Nanobody variants against a bacterial EfeO-type cupredoxin-like domain

The target is a bacterial protein containing an EfeO-type cupredoxin-like domain. The site spans strands and loops, where a cluster of glutamates lies alongside basic and nonpolar side chains. The binder is a 122-residue nanobody, and both chains are numbered sequentially.

Target sequence: MKFLYAILLLTPLVGYATETEFTLVIKDHKFEPAELVVPAGEKVKLFVVNKDASPEEFESYTLNREKVVAGNSTIKIYIGPLKPGRYPFIGEFNQATAQGVIVAK

Starting nanobody: QVQLQESGGGLVQPGGSLRLSCAASGFTISYYWHYWVRQAPGEGREWVSVIDPVTGIAYYADSVKGRFTIARDNVKNTLYLLMDSLKSDDTAVYYCAAYLKYDESDADNKHWGQGTQVTVSS

A model of the two together, with the target as the first chain:
Amino acid sequence: MKFLYAILLLTPLVGYATETEFTLVIKDHKFEPAELVVPAGEKVKLFVVNKDASPEEFESYTLNREKVVAGNSTIKIYIGPLKPGRYPFIGEFNQATAQGVIVAK
Amino acid sequence: QVQLQESGGGLVQPGGSLRLSCAASGFTISYYWHYWVRQAPGEGREWVSVIDPVTGIAYYADSVKGRFTIARDNVKNTLYLLMDSLKSDDTAVYYCAAYLKYDESDADNKHWGQGTQVTVSS
């Protein structure tokens, strides 16, 4: 009767590792969501999905990232591990409307 | 070494025309995203125009659409901005930029020229 105790210790970890992949959508020259919460201290995979026909540039000085995404295309960006904090970003080609922030916590 | 060198700026009257050049060295312009941005005194950078390197389709900011034309000469390895019907609002330092590197690391590289001044004044 010694076989049940080892299995119970493994169940709490299922599913939490999947929260390191995130999506930003560009539509009508805006980012959705405008505020994206990501785990601090983890390497994060960020998909930027451009649903506009025109290109855009994801740009963040605090993340040290500048990435062009073609119209109707998706790119993948790795960020972090980040210290807890706020990391603003913009769309270089539409700065007046395309703004957002990544919040690491 | 990668270099971008702008030229062709100057003083012009409203309604006038200018052609800006961006000579590239250290890379082949037809393989990479190239674009023009501008910065007026006391303002942030404003994107002006870009060519998609794969499709060759040009895109323009609404403020310049119909007046400006982006072009490239792959033989001279040079990007151009043909500016017509210039207005005082077009007064700025114009920079060309190239986006040369994509990787999955934490950083990507964008290269800038030194800028060329365009002044539209009566």

At the start, binder W33 and Y59 cover the area around target P55, while binder Y35 and W47 rest against target F93. In CDR3, Y99 lies along target E66, K67 and V68, and K110 forms salt bridges with target E57, E59 and E66. All structures, and every gain, loss or lack of change, are computed rather than measured.

Design 1. With E104R and A107E in CDR3, predicted binding is unchanged. Position 104 gives up marginal contact with target K76 and Y78, and position 107 goes from grazing target N64 and R65 to grazing K67. Binder Y99 also loses its hydrogen bond to the target E66 backbone. Both replaced residues appear peripheral, and the starting nanobody remains the current lead.

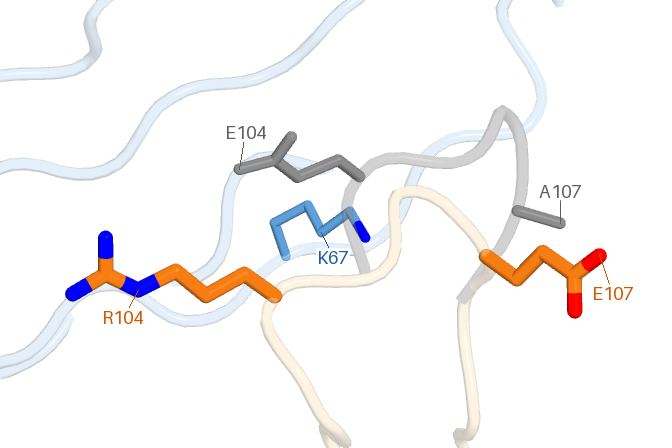
E104R and A107E near target K67, with the old binder laid onto the new pose, old side chains in gray, new ones in orange and the target in blue. These views use one predicted model apiece and draw its polar contacts as dashes; only those that persist from model to model count as bonds in the text.

Design 2. Combining Y59F in CDR2 with D108M in CDR3 makes predicted binding stronger. F59 keeps the contacts with target S54 and P55 and adds A53. Whereas D108 only brushes target N64 and E66, M108 lies against E59, Y61, N64, R65 and E66. Binder D106 also gains a backbone hydrogen bond with target E66, plus packing and a salt bridge with K67. Exchanging a carboxylate for a longer, neutral chain plausibly suits this acidic surface, although neither replacement is tested alone. Both enter the current lead.

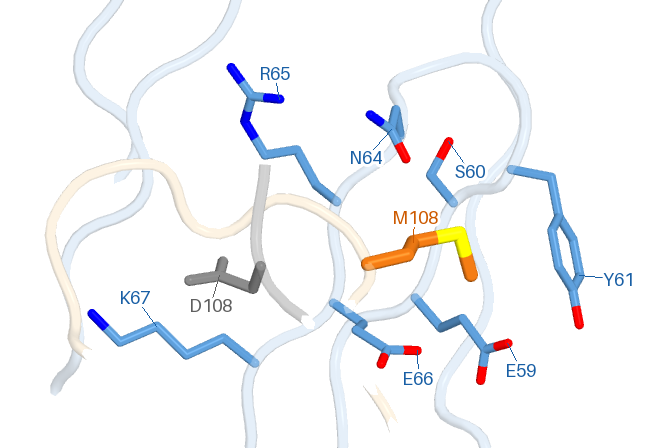
D108M with target E59, Y61, N64, R65 and E66.

Design 3. A58G in CDR2 leaves predicted affinity about the same. Neither residue has a stable target contact. Binder V50 gains packing with target F93, as does binder Y35 with target E57, while binder R45, F59 and Y99 lose contacts with target Q95, A53 and K67, respectively. These shifts may cancel, and the replacement is not kept.

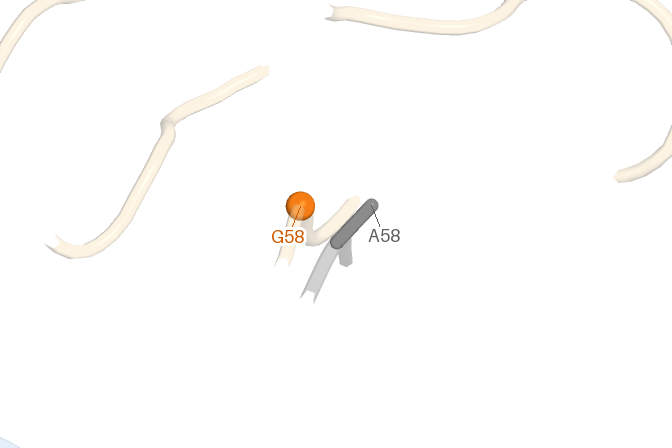
A58G, with no target residue close enough to draw.

Design 4. W33I in CDR1, paired with D106Q in CDR3, gives far weaker predicted binding. In the current lead, W33 covers target P55, V68 and A70, and D106 pairs with target K67. The variant cannot be placed reliably, so its contacts are unknown. A smaller nonpolar surface, the missing charge or both could be responsible.

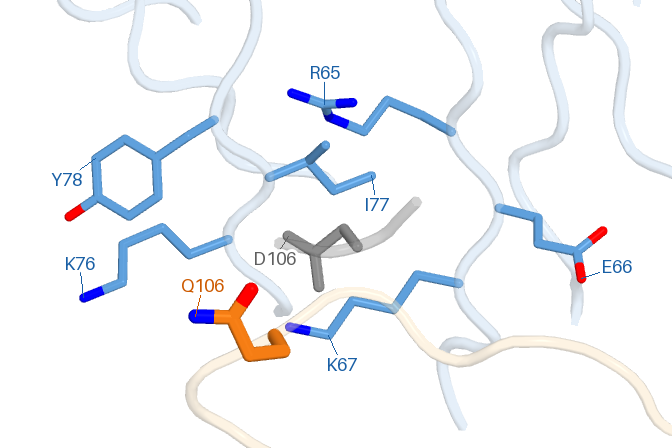
D106Q laid onto the earlier design's pose, near target R65, E66 and K67.

Design 5. When D52W in CDR2 accompanies D103E in CDR3, the modelled interface deteriorates sharply. The two aspartates only skim target A70 and K67, respectively, and the variant has no dependable binding orientation. Such light contacts do not explain the loss, though a bulky tryptophan might crowd the interface.

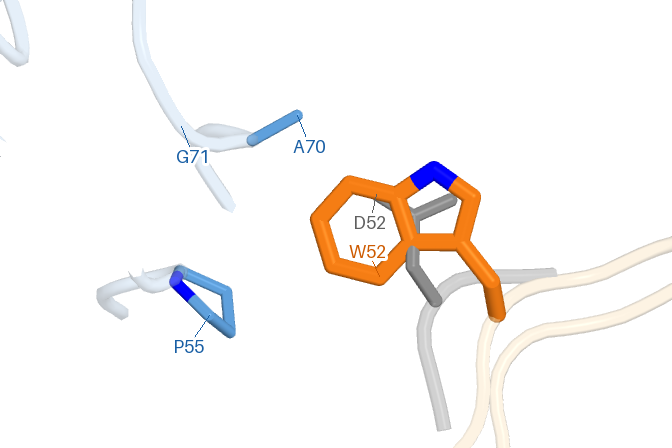
D52W beside target P55, A70 and G71.

Design 6. The CDR3 replacements Y99D and K110Y yield much lower predicted affinity. In the current lead, Y99 lies along target E66 to V68, and K110 forms salt bridges with target E57, E59, E66 and E92. No trustworthy complex emerges for the variant. Removing a positive charge and adding a negative one probably suits these glutamates poorly, but the two effects cannot be separated.

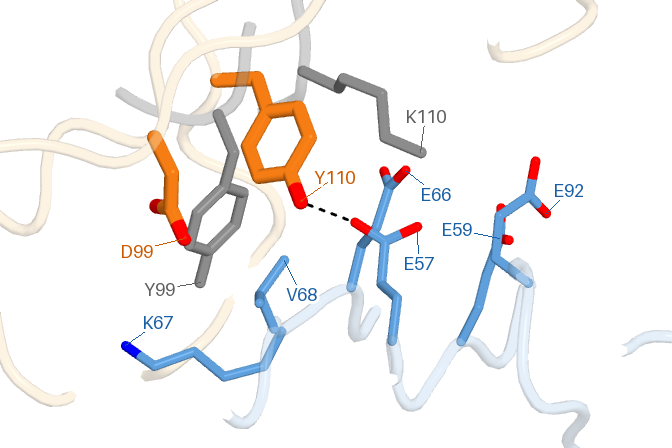
Y99D and K110Y among target E57, E59, E66, K67, V68 and E92.

Design 7. N109R in CDR3 has no appreciable effect on predicted binding. N109 makes a backbone hydrogen bond to target E66, whereas R109 has only a glancing contact there. The added charge seems to find no firm partner, and design 2 remains the current lead.

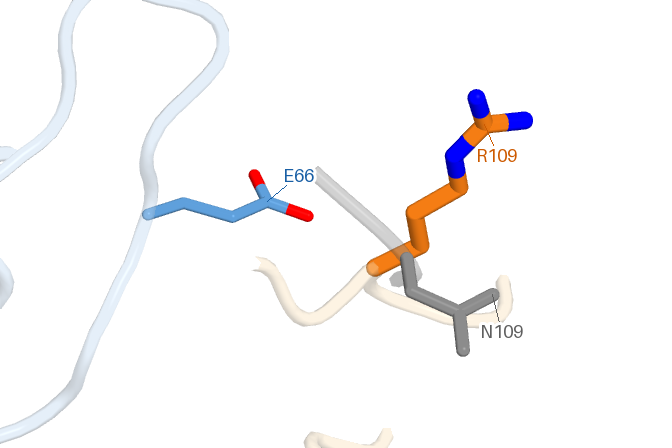
N109R next to target E66.

Design 8. A variant carrying D103S and M108R in CDR3 performs on a par with the current lead in silico. S103 drops a faint contact with target K67. R108 retains most of the methionine's packing and adds salt bridges to target E59 and E66 and a backbone hydrogen bond with N64. However, binder K101 now sits near target K67, and that repulsion may offset the gains. Neither replacement is retained.

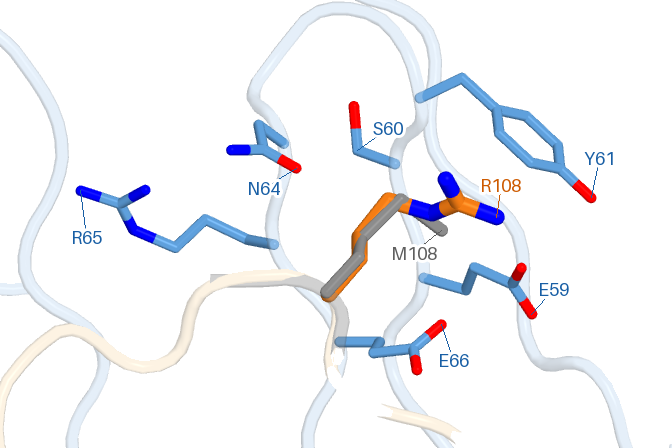
M108R with target E59, Y61, N64, R65 and E66.

Design 9. After W33L in CDR1 and A107Y in CDR3, predicted binding is greatly reduced. The current lead has W33 against target P55, V68 and A70, and A107 only at the fringe of target N64 to E66. The variant's placement is uncertain. As in design 4, an aliphatic residue replaces the broad indole ring, which suggests that the ring matters.

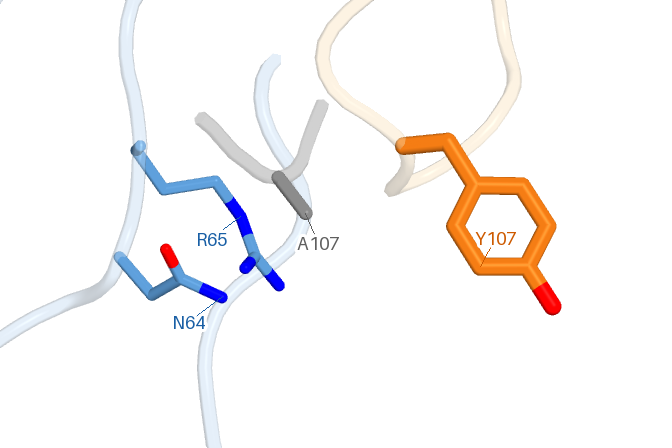
A107Y near target N64 and R65.

Design 10. Y35P in CDR1 improves the modelled interface. Y35 hydrogen-bonds to target E57 and leans on F93, while proline makes no lasting target contact. Binder Y99 gains packing with target E57 and a hydrogen bond to E92, giving up K67 and its bond to the E66 backbone. The benefit is thus probably indirect, with the smaller residue making room for Y99. This variant becomes the current lead.

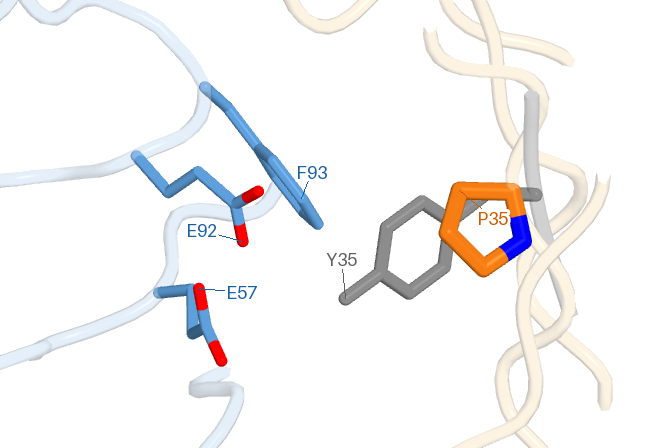
Y35P with target E57, E92 and F93.

Design 11. With Y99F in CDR3, predicted binding is weaker. The ring still meets target E57 and V68 and adds E66, but the hydrogen bonds to E57 and E92 disappear with the hydroxyl. A wholly nonpolar side chain likely leaves those carboxylates less well satisfied, and Y99 stays.

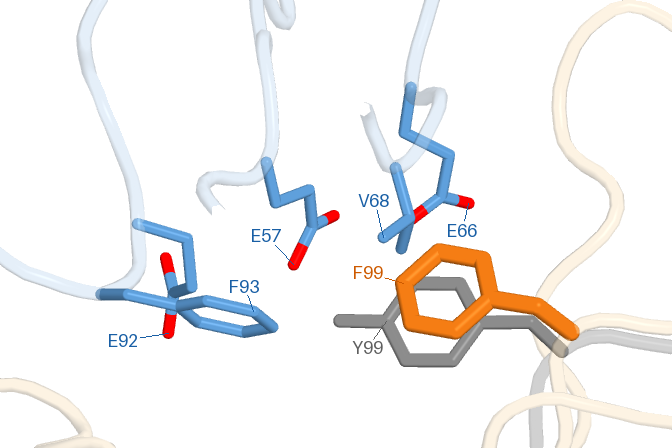
Y99F among target E57, E66, V68, E92 and F93.

Design 12. V50P in CDR2 together with Y99F underperforms the current lead by a wide margin in silico. Beforehand, V50 lightly contacts target P55 and F93, and Y99 bonds to target E57 and E92. Afterwards, no reliable arrangement is found. The loss exceeds that of Y99F alone, so V50P probably adds harm, perhaps by distorting the binder's backbone.

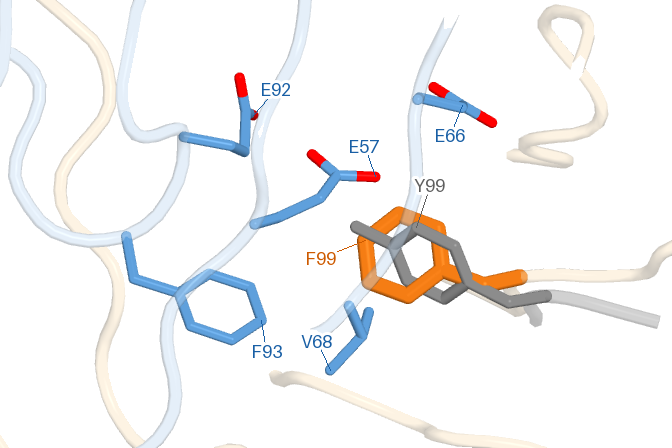
Y99F in design 12, with target E57, E66, V68, E92 and F93.

Design 13. A107Y on its own leaves predicted binding essentially unchanged. Tyrosine settles against target R65, where alanine only grazes N64 to E66, and it is not carried forward. Its tolerance here points to W33L as the likelier cause in design 9, although the current lead has since acquired P35.

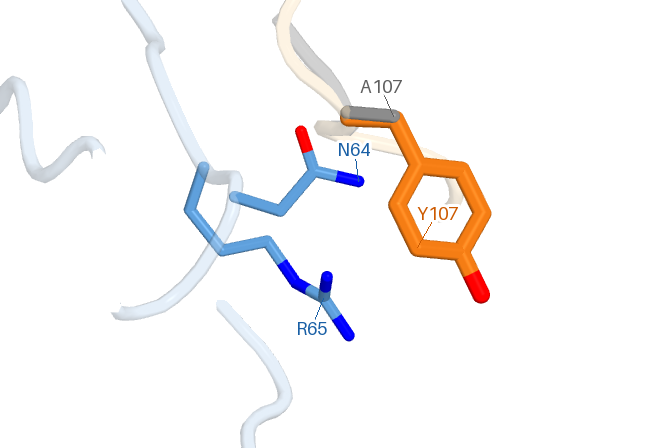
A107Y beside target N64 and R65.

Design 14. For Y99N with D106G, both in CDR3, predicted affinity stays level. N99 loses the hydrogen bonds to target E57 and E92 and the packing with V68, keeping only slight contact with E57 and E66. G106 preserves the backbone bond with target E66 but releases K67. The contacts do not explain why these losses are tolerated, and the current lead is kept.

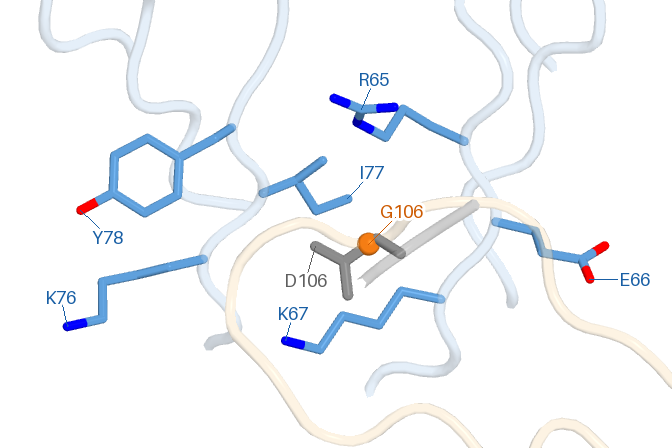
D106G near target R65, E66 and K67.

Design 15. N109R, now in the presence of P35, raises predicted affinity. A hydrogen bond to target N64 replaces the backbone bond to E66. Binder M108 gains contact with target K67, while binder D106 loses its links to target E66 and K67. A long cationic chain plausibly suits this acidic area, but comparison with design 7 suggests that the benefit depends on Y35P. R109 joins the current lead.

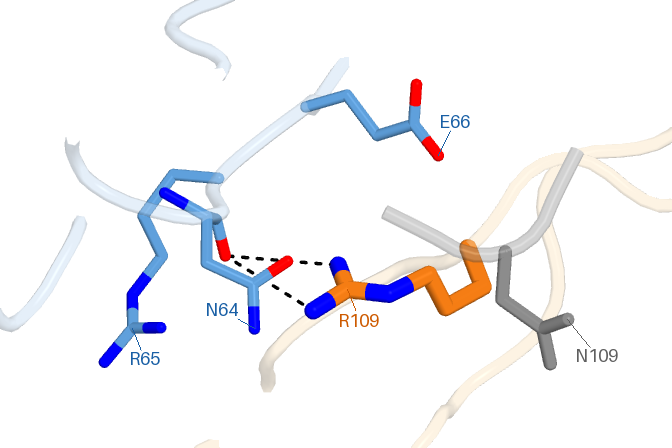
N109R with target N64, R65 and E66.

Design 16. Applied to this background, A58G outperforms the current lead in silico and is kept. Position 58 has no persistent target contact before or after. Binder V50 gains packing with target F93, and binder R45 loses its backbone hydrogen bond to target Q95. Glycine may let CDR2 adjust, but both shifts also occur in design 3, so they do not fully explain the gain.

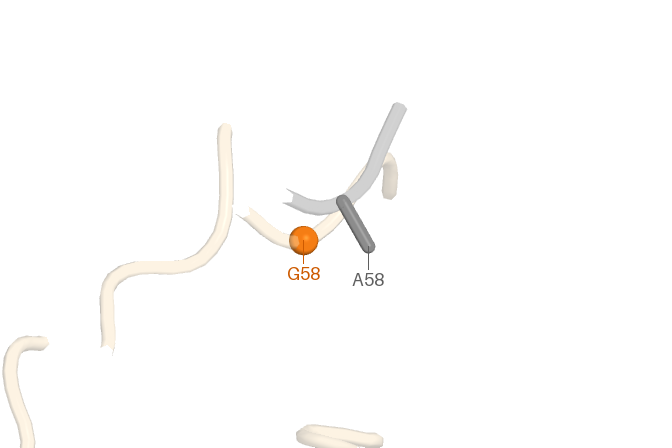
A58G in design 16, with no target residue near enough to show.

Design 16 is the best overall. It carries Y35P, A58G, Y59F, D108M and N109R, its interface is modelled with confidence, and its predicted binding is far stronger than that of the starting nanobody.

Final nanobody: QVQLQESGGGLVQPGGSLRLSCAASGFTISYYWHPWVRQAPGEGREWVSVIDPVTGIGFYADSVKGRFTIARDNVKNTLYLLMDSLKSDDTAVYYCAAYLKYDESDAMRKHWGQGTQVTVSS

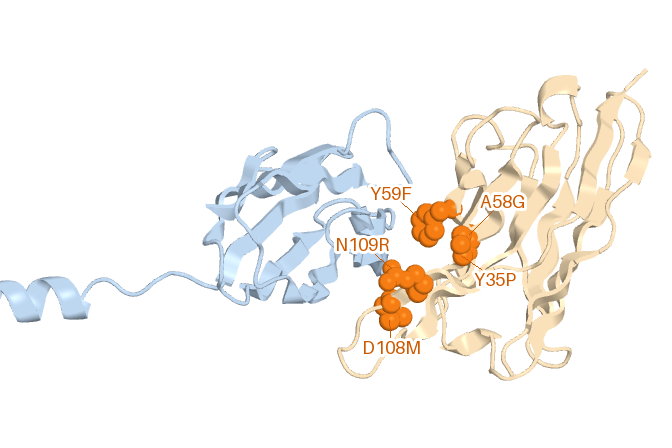
The final complex, with the target in pale blue, the binder in pale orange and side chains that differ from the start as orange spheres.

Against this target, the predictions favor positive and polar groups facing the glutamates: binder K110 for target E57, E66 and E92, binder R109 for target N64 and E66, and binder Y99 for target E57. Tyrosine is preferred to phenylalanine at 99, although asparagine is tolerated alongside D106G. A long side chain such as methionine suits binder position 108. The nonpolar patches call for aromatic and hydrophobic cover, with binder W33 on target P55, V68 and A70, binder F59 on target S54 and P55, and binder W47 and V50 on target F93. Small residues at binder positions 35 and 58 appear to help indirectly, and the value of G58 and R109 depends on the rest of the sequence. On the less certain evidence of paired replacements, the predictions argue against shrinking W33, removing the K110 charge while making 99 acidic, combining D52W with D103E, and placing proline at 50.